# Editing a minibinder against a trafficking protein particle complex subunit

The target is a trafficking protein particle complex subunit from Pentapetalae.

Target sequence: MPEVYGSSASKRSPSSSSRFAAESRLLEARVLKTHTLQEMATTACFIIVSRNDIPIYEAEVGSAAKREDAAQLHQFILHAALDIVQDLAWTTSAMFLKAIDKFNDLVVSVYVTAGHTRFMLLHNPHNDDGIKNFFQEVHELYIKILLNPLYLPGSRITSSHFNTKVRALARKYL

Starting binder: MRRASRLLSRRILDPMREAVAKKSPRARRRWERLSALARELARKASGRSREEARQRLEQVPLILLRFFRRIMARR

Predicted starting complex, target first:
Amino acid sequence: MPEVYGSSASKRSPSSSSRFAAESRLLEARVLKTHTLQEMATTACFIIVSRNDIPIYEAEVGSAAKREDAAQLHQFILHAALDIVQDLAWTTSAMFLKAIDKFNDLVVSVYVTAGHTRFMLLHNPHNDDGIKNFFQEVHELYIKILLNPLYLPGSRITSSHFNTKVRALARKYL
Amino acid sequence: MRRASRLLSRRILDPMREAVAKKSPRARRRWERLSALARELARKASGRSREEARQRLEQVPLILLRFFRRIMARR
Repeated sequence: MPEVYGSSASKRSPSSSSRFAAESRLLEARVLKTHTLQEMATTACFIIVSRNDIPIYEAEVGSAAKREDAAQLHQFILHAALDIVQDLAWTTSAMFLKAIDKFNDLVVSVYVTAGHTRFMLLHNPHNDDGIKNFFQEVHELYIKILLNPLYLPGSRITSSHFNTKVRALARKYL
Repeated sequence: MRRASRLLSRRILDPMREAVAKKSPRARRRWERLSALARELARKASGRSREEARQRLEQVPLILLRFFRRIMARR
């Protein structure tokens, strides 16, 4: 039990009022901690899946991206959500499908292009506006990839420029 | 409790695969990908923390079963 909570200042118990928490301020508590933190800790896993359900881009975009095995589990969760996306397509024309599935403390949100490419994100639940903006800007980057006559639609996206921009957008919005 | 990971044996998964395949070629491909990932995750559970092993051995098979039930309920 790290300090997350608080921590351990001798008498100022973390659990008490001692630090951190209050107005958000909350001190930024956040900042303090624990920093490692994960802050936490949050893993955000992003994939782009072709209309044929093949992943064409993957990125772990959070402070906890250090674990390769976690990425594999996160991708399993995202792939399992594809049938939920398929079912929702019968009930809505919206491109942005917020919070369509959950896993522990994370949720899955999806953005579906006209060509049935799915941008899928496993993320923390309280960042609605950022997630939509992230998807919209990634969509613009993806359109530029499609306009490249050397790119075969449905193949992997290997552009390092695309990857750099997606990761910057993730830092900006997620 | 019981280990839901026993749901990942081929004896159990093969009939489920055949039932899913009758629903559509796309359902079959998704099932094959998901079941293969689930088996790999369960195989690599050793050496993990207790919580991570529990996720791989318990939650992953349950997610796969949820997928199966969703496909079977589809018209």

All structures and binding effects here are computed predictions, not laboratory measurements.

## Mutant 1

Problem: In the starting binder, our first parent, A38 (helix 2) touches target F76, while R70 (helix 3) touches target D83 and I84 and salt-bridges D87. What's A38I + R70K likely to do to binding?

Solution: Likely diminish it, so the parent stays. I38 still touches target F76, and K70 keeps the bridge but loses target I84. Added bulk or lysine's shorter reach could be responsible.

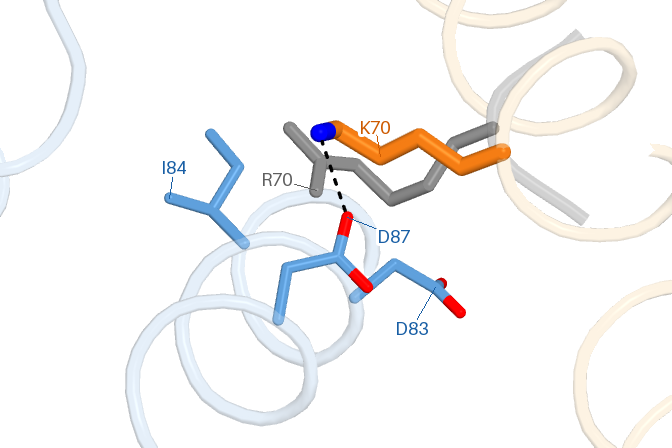
R70K beside target D83, I84 and D87, with the old side chain gray, the new orange and the target blue. These views use one predicted model apiece and draw its polar contacts as dashes; the text counts only contacts that most of the models share.

## Mutant 2

Problem: Binder R30 (helix 2) salt-bridges target D53 and D83. On helix 3, V60 and I63 touch target F76, and I63 also meets target F103. How does R30L + V60L + I63N affect the favorability of binding?

Solution: It is predicted to fall sharply, with no reliable placement of the binder. Lost charge pairing and disturbed hydrophobic packing are both plausible causes.

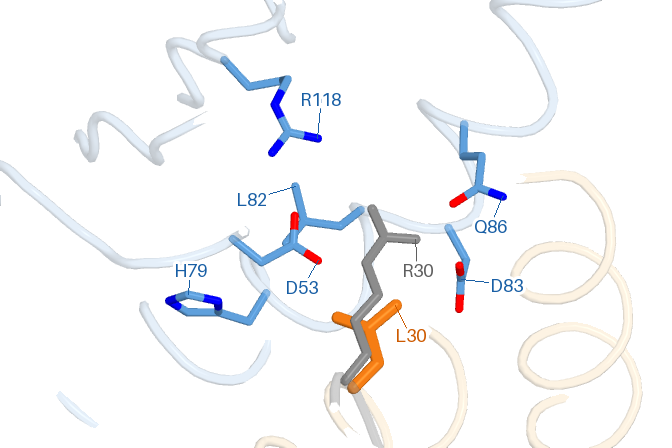
R30L, overlaid on the parent's pose, near target D53, L82 and D83.

## Mutant 3

Problem: Besides its salt bridges, binder R30 touches target L82 and hydrogen-bonds Q86. Might R30E bind more poorly?

Solution: Yes, far poorer binding is expected. No convincing complex emerges, probably because target D53 and D83 repel glutamate.

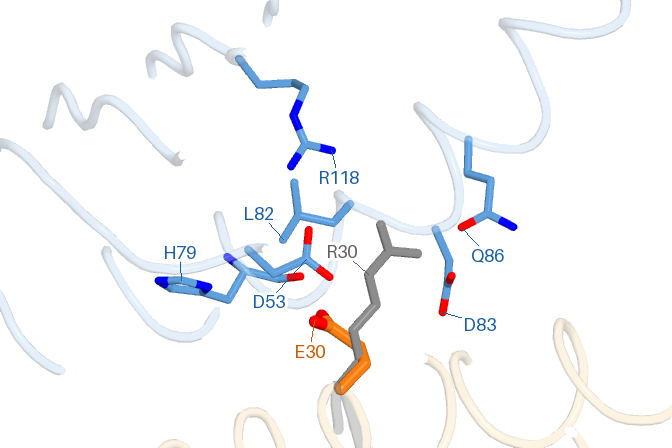
R30E, overlaid on the parent's pose, near target D53, D83 and Q86.

## Mutant 4

Problem: Binder F67 (helix 3) rests against target D83. Rate F67Q: helps, hurts, or neutral?

Solution: It helps in the prediction, and this mutant becomes the parent. Q67 touches target A80 and hydrogen-bonds its backbone, while binder L37 and L64 gain target H79 and F76, respectively. That extra packing may matter as much as the bond.

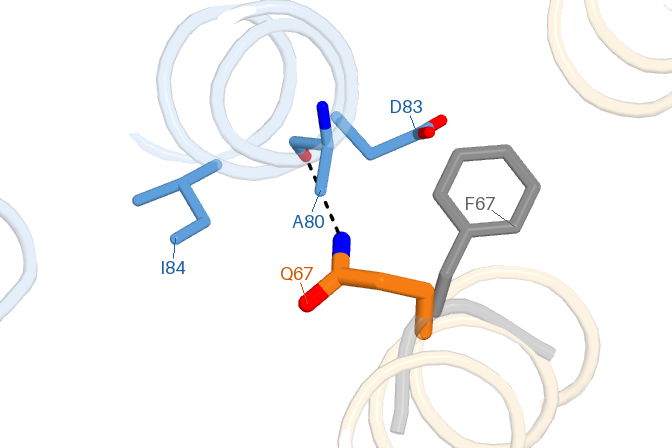
F67Q beside target A80, D83 and I84.

## Mutant 5

Problem: Binder L37 (helix 2) touches target F76 and H79, and Q67 bonds to target A80. Is binding impaired by L37M + Q67W?

Solution: Not at all; predicted binding improves, and both edits carry forward. M37 additionally reaches target Q75, while W67 lies against target A80 and D83, hydrogen-bonding the latter. Broader coverage by either residue may explain the gain.

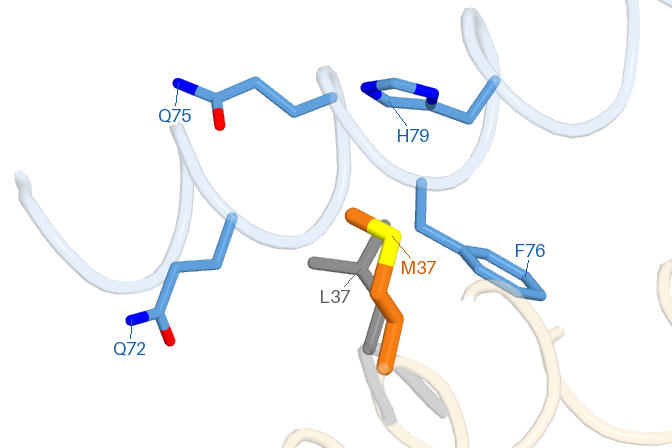
L37M beside target Q75, F76 and H79.

## Mutant 6

Problem: On binder helix 3, Q59 touches target F103 and hydrogen-bonds N104; binder R69 has no lasting contact. Your budget covers only improvements. Does Q59E + R69Q qualify?

Solution: It doesn't; predicted binding is flat, so the parent stays. E59 keeps both contacts, presumably because glutamate resembles glutamine in shape.

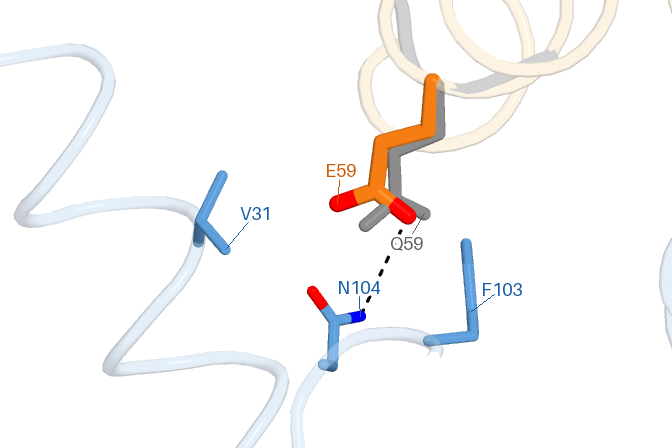
Q59E beside target F103 and N104.

## Mutant 7

Problem: On binder helix 2, L34 nestles against target F76, H79 and A80, and binder A38 meets the same F76. What's L34Q + A38Y likely to do to binding?

Solution: Likely diminish it greatly. The binder's placement becomes uncertain. Glutamine may be too polar for this patch, tyrosine too large, or both.

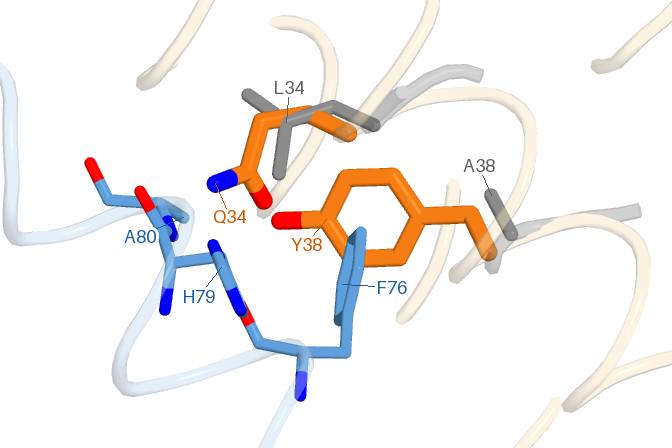
L34Q + A38Y, overlaid on the parent's pose, near target F76, H79 and A80.

## Mutant 8

Problem: Binder Q59 contacts target F103 and N104; binder W67 contacts target A80 and D83. How does Q59E + W67F affect the favorability of binding?

Solution: It is computed to be about the same, and the parent stays. E59 retains only target F103, and F67 only its packing against target D83. Binder R30 regains its bridge to target D53, perhaps offsetting the lost hydrogen bonds.

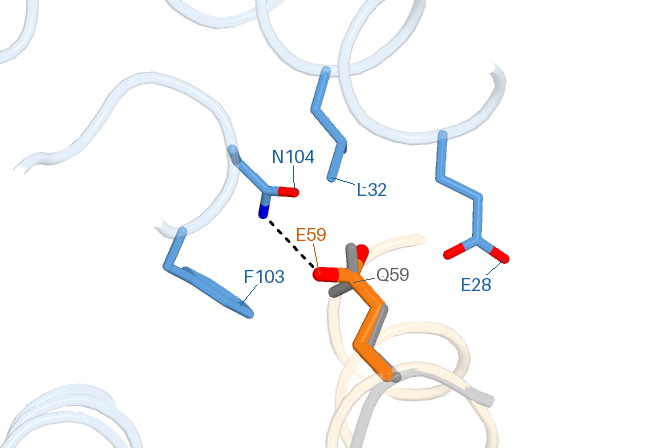
Q59E near target L32, F103 and N104.

## Mutant 9

Problem: Binder A38 touches target F76, and R74, in the binder's terminal loop, salt-bridges target D83 and D87. Might A38K + R74S bind more poorly?

Solution: Yes, much poorer binding is expected. The binder shifts, with K38 only grazing target F76 and S74 scarcely reaching target D87. A long, charged residue beside the ring or the missing bridges could explain it.

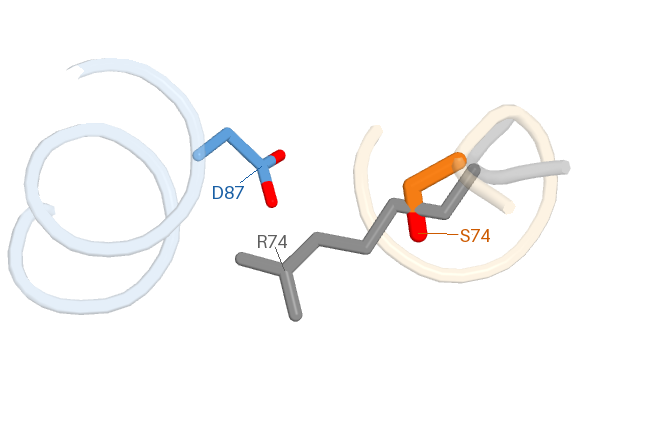
R74S near target D87.

## Mutant 10

Problem: Binder R33 (helix 2) lies against target P55 and H79. Rate R33Y: helps, hurts, or neutral?

Solution: Neutral in the prediction, so the parent stays. Y33 touches the same pair, suggesting that packing matters more than charge here.

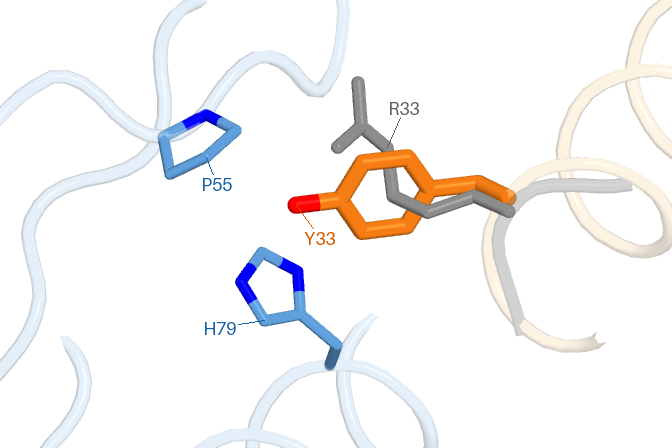
R33Y beside target P55 and H79.

## Mutant 11

Problem: Binder L7 and A19 (helix 1) and L65 (helix 3) make no consistent contact with the target. Is binding impaired by L7V + A19R + L65N?

Solution: No, it is predicted to improve, and all three edits carry forward. The new residues also stay off the interface. Binder R30 recovers its bridge to target D53 and binder I63 gains target I77, but other contacts disappear, leaving no clear explanation.

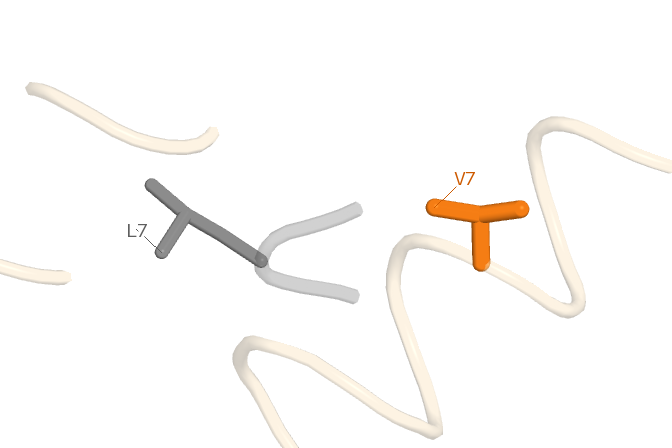
L7V, with no target residue close enough to draw.

## Mutant 12

Problem: Binder R30 bridges target D53 and D83, binder A38 touches target F76, and binder R70 bridges target D87. You can fund only improvements. Does R30W + A38Y + R70S qualify?

Solution: It doesn't; predicted binding drops steeply, with no dependable docking. Removing two arginines from an acidic patch may be responsible, as may crowding target F76.

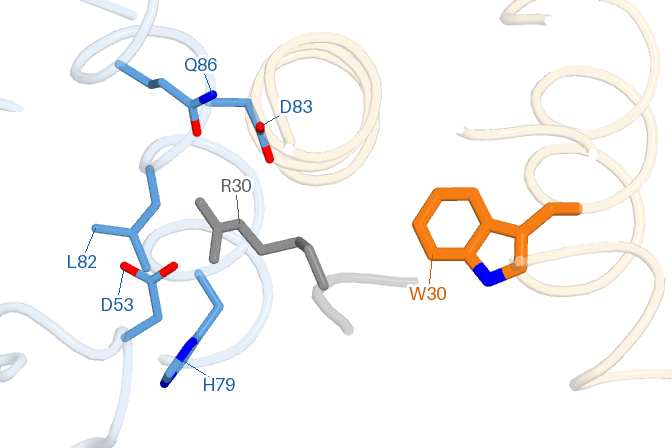
R30W, overlaid on the parent's pose, near target D53, L82 and D83.

## Mutant 13

Problem: Binder L34 sits against target F76, H79 and A80. What's L34D likely to do to binding?

Solution: Likely diminish it severely. No trustworthy bound arrangement is found. Aspartate probably sacrifices hydrophobic packing and places a charge where shedding water is costly.

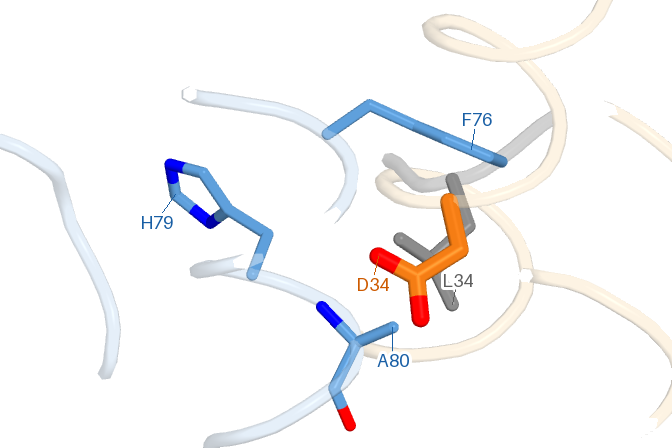
L34D, overlaid on the parent's pose, near target F76, H79 and A80.

## Mutant 14

Problem: Binder R70 lies along target D83 and I84 and salt-bridges D87. How does R70Y affect the favorability of binding?

Solution: It goes down in the prediction. Y70 keeps the packing and hydrogen-bonds target D87, but a neutral hydroxyl seems a poor substitute for arginine's charged tip.

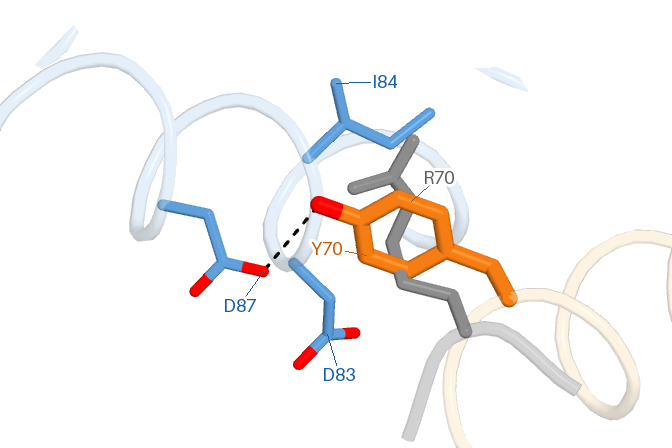
R70Y beside target D83, I84 and D87.

## Mutant 15

Problem: Binder I71 (helix 3) touches target D83. Might I71K bind more poorly?

Solution: Yes, far poorer binding is expected, even though K71 adds a salt bridge to target D83. Binder R30 loses its bridge to target D53, and binder R70 its packing on target D83. Lysine may disrupt the arginines already gathered there.

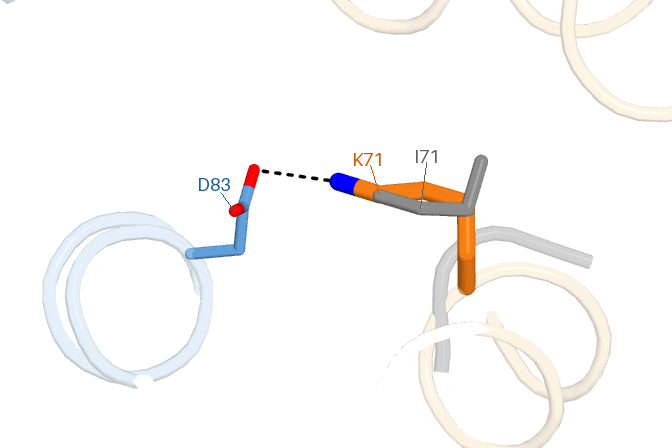
I71K beside target D83.

## Mutant 16

Problem: Binder R70 and I71 both touch target D83, and R70 bridges target D87. Rate R70K + I71T: helps, hurts, or neutral?

Solution: It is predicted to hurt badly. K70 keeps target I84 but pairs with target D101 instead, while T71 makes no lasting contact. Weaker engagement of target D83 and D87 is a likely cause, though each edit's share is unknown.

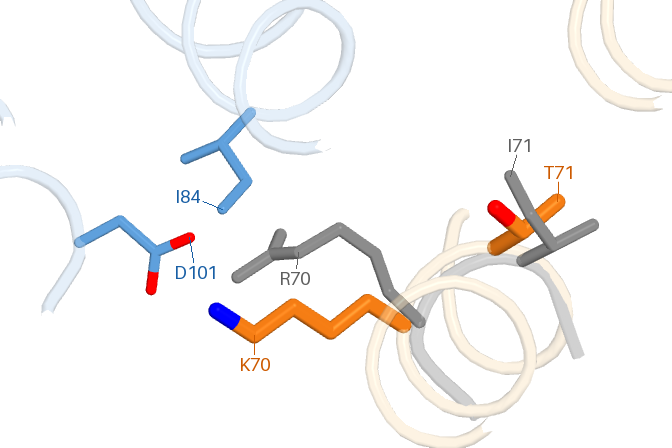
R70K + I71T near target I84 and D101.

## Mutant 17

Problem: Binder I63 touches target F76, I77 and F103; binder R70 and R74 both bridge target D87, and R74 also bridges target D83. Is binding impaired by I63V + R70W + R74S?

Solution: Yes, modelled binding is impaired. V63 loses target I77, and S74 only brushes target D87. W70 hydrogen-bonds target D87 and the D83 backbone, apparently too little to replace the lost bridges and packing.

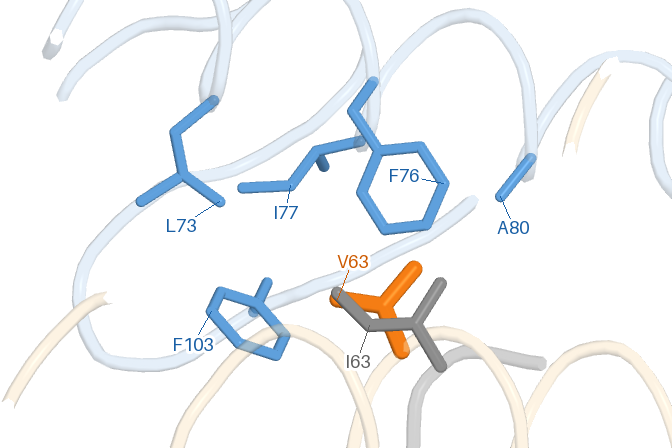
I63V beside target F76, I77 and F103.

## Mutant 18

Problem: Binder L34 touches target F76, H79 and A80; binder L41 (helix 2) touches target Q72, L73 and F76; binder R48 (loop) bridges target D69. Only improvements fit the budget. Does L34A + L41I + R48M qualify?

Solution: It doesn't; predicted binding falls sharply. A34 hardly reaches target F76, I41 keeps its contacts, and M48 touches target D69 without a bridge. Lost bulk at binder position 34 or lost charge at 48 could be responsible.

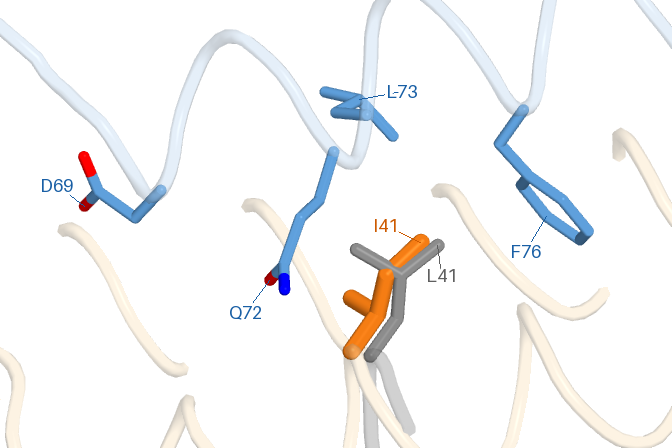
L41I beside target Q72, L73 and F76.

## What this target wants

The best design is mutant 11, predicted to bind far better than the start. It carries L7V + A19R + L37M + L65N + F67W.

Final binder: MRRASRVLSRRILDPMRERVAKKSPRARRRWERLSAMARELARKASGRSREEARQRLEQVPLILNRWFRRIMARR

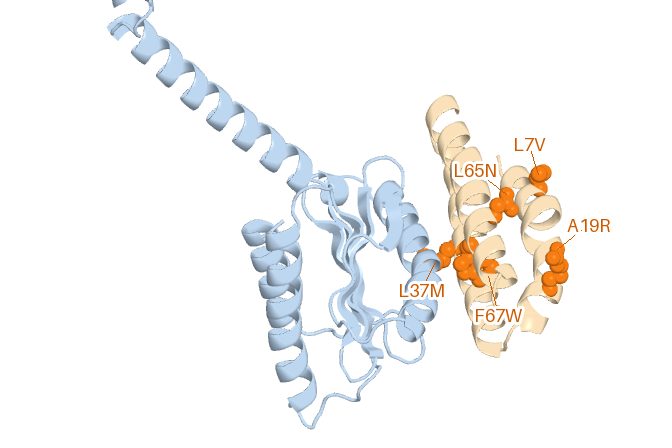
The final complex, with the target pale blue, the binder pale orange and side chains that differ from the start as orange spheres.

The predictions favor a hydrophobic cradle around target F76, built from binder L34, M37, A38, L41, V60, I63 and L64. Leucine at 34 has the clearest support. Position 38 is probably best kept small, although it is only ever enlarged alongside other edits.

They also favor arginines at binder positions 30, 70 and 74, facing the acidic patch of target D53, D83 and D87. Single edits support the first two, while the evidence for 74 comes from combinations. Binder positions 33, 59 and 67 appear more tolerant of substitution.

In the binder, the predictions argue against acids at 30 or 34, replacing R70, and swapping I71 for lysine. An extra salt bridge does not guarantee better predicted binding.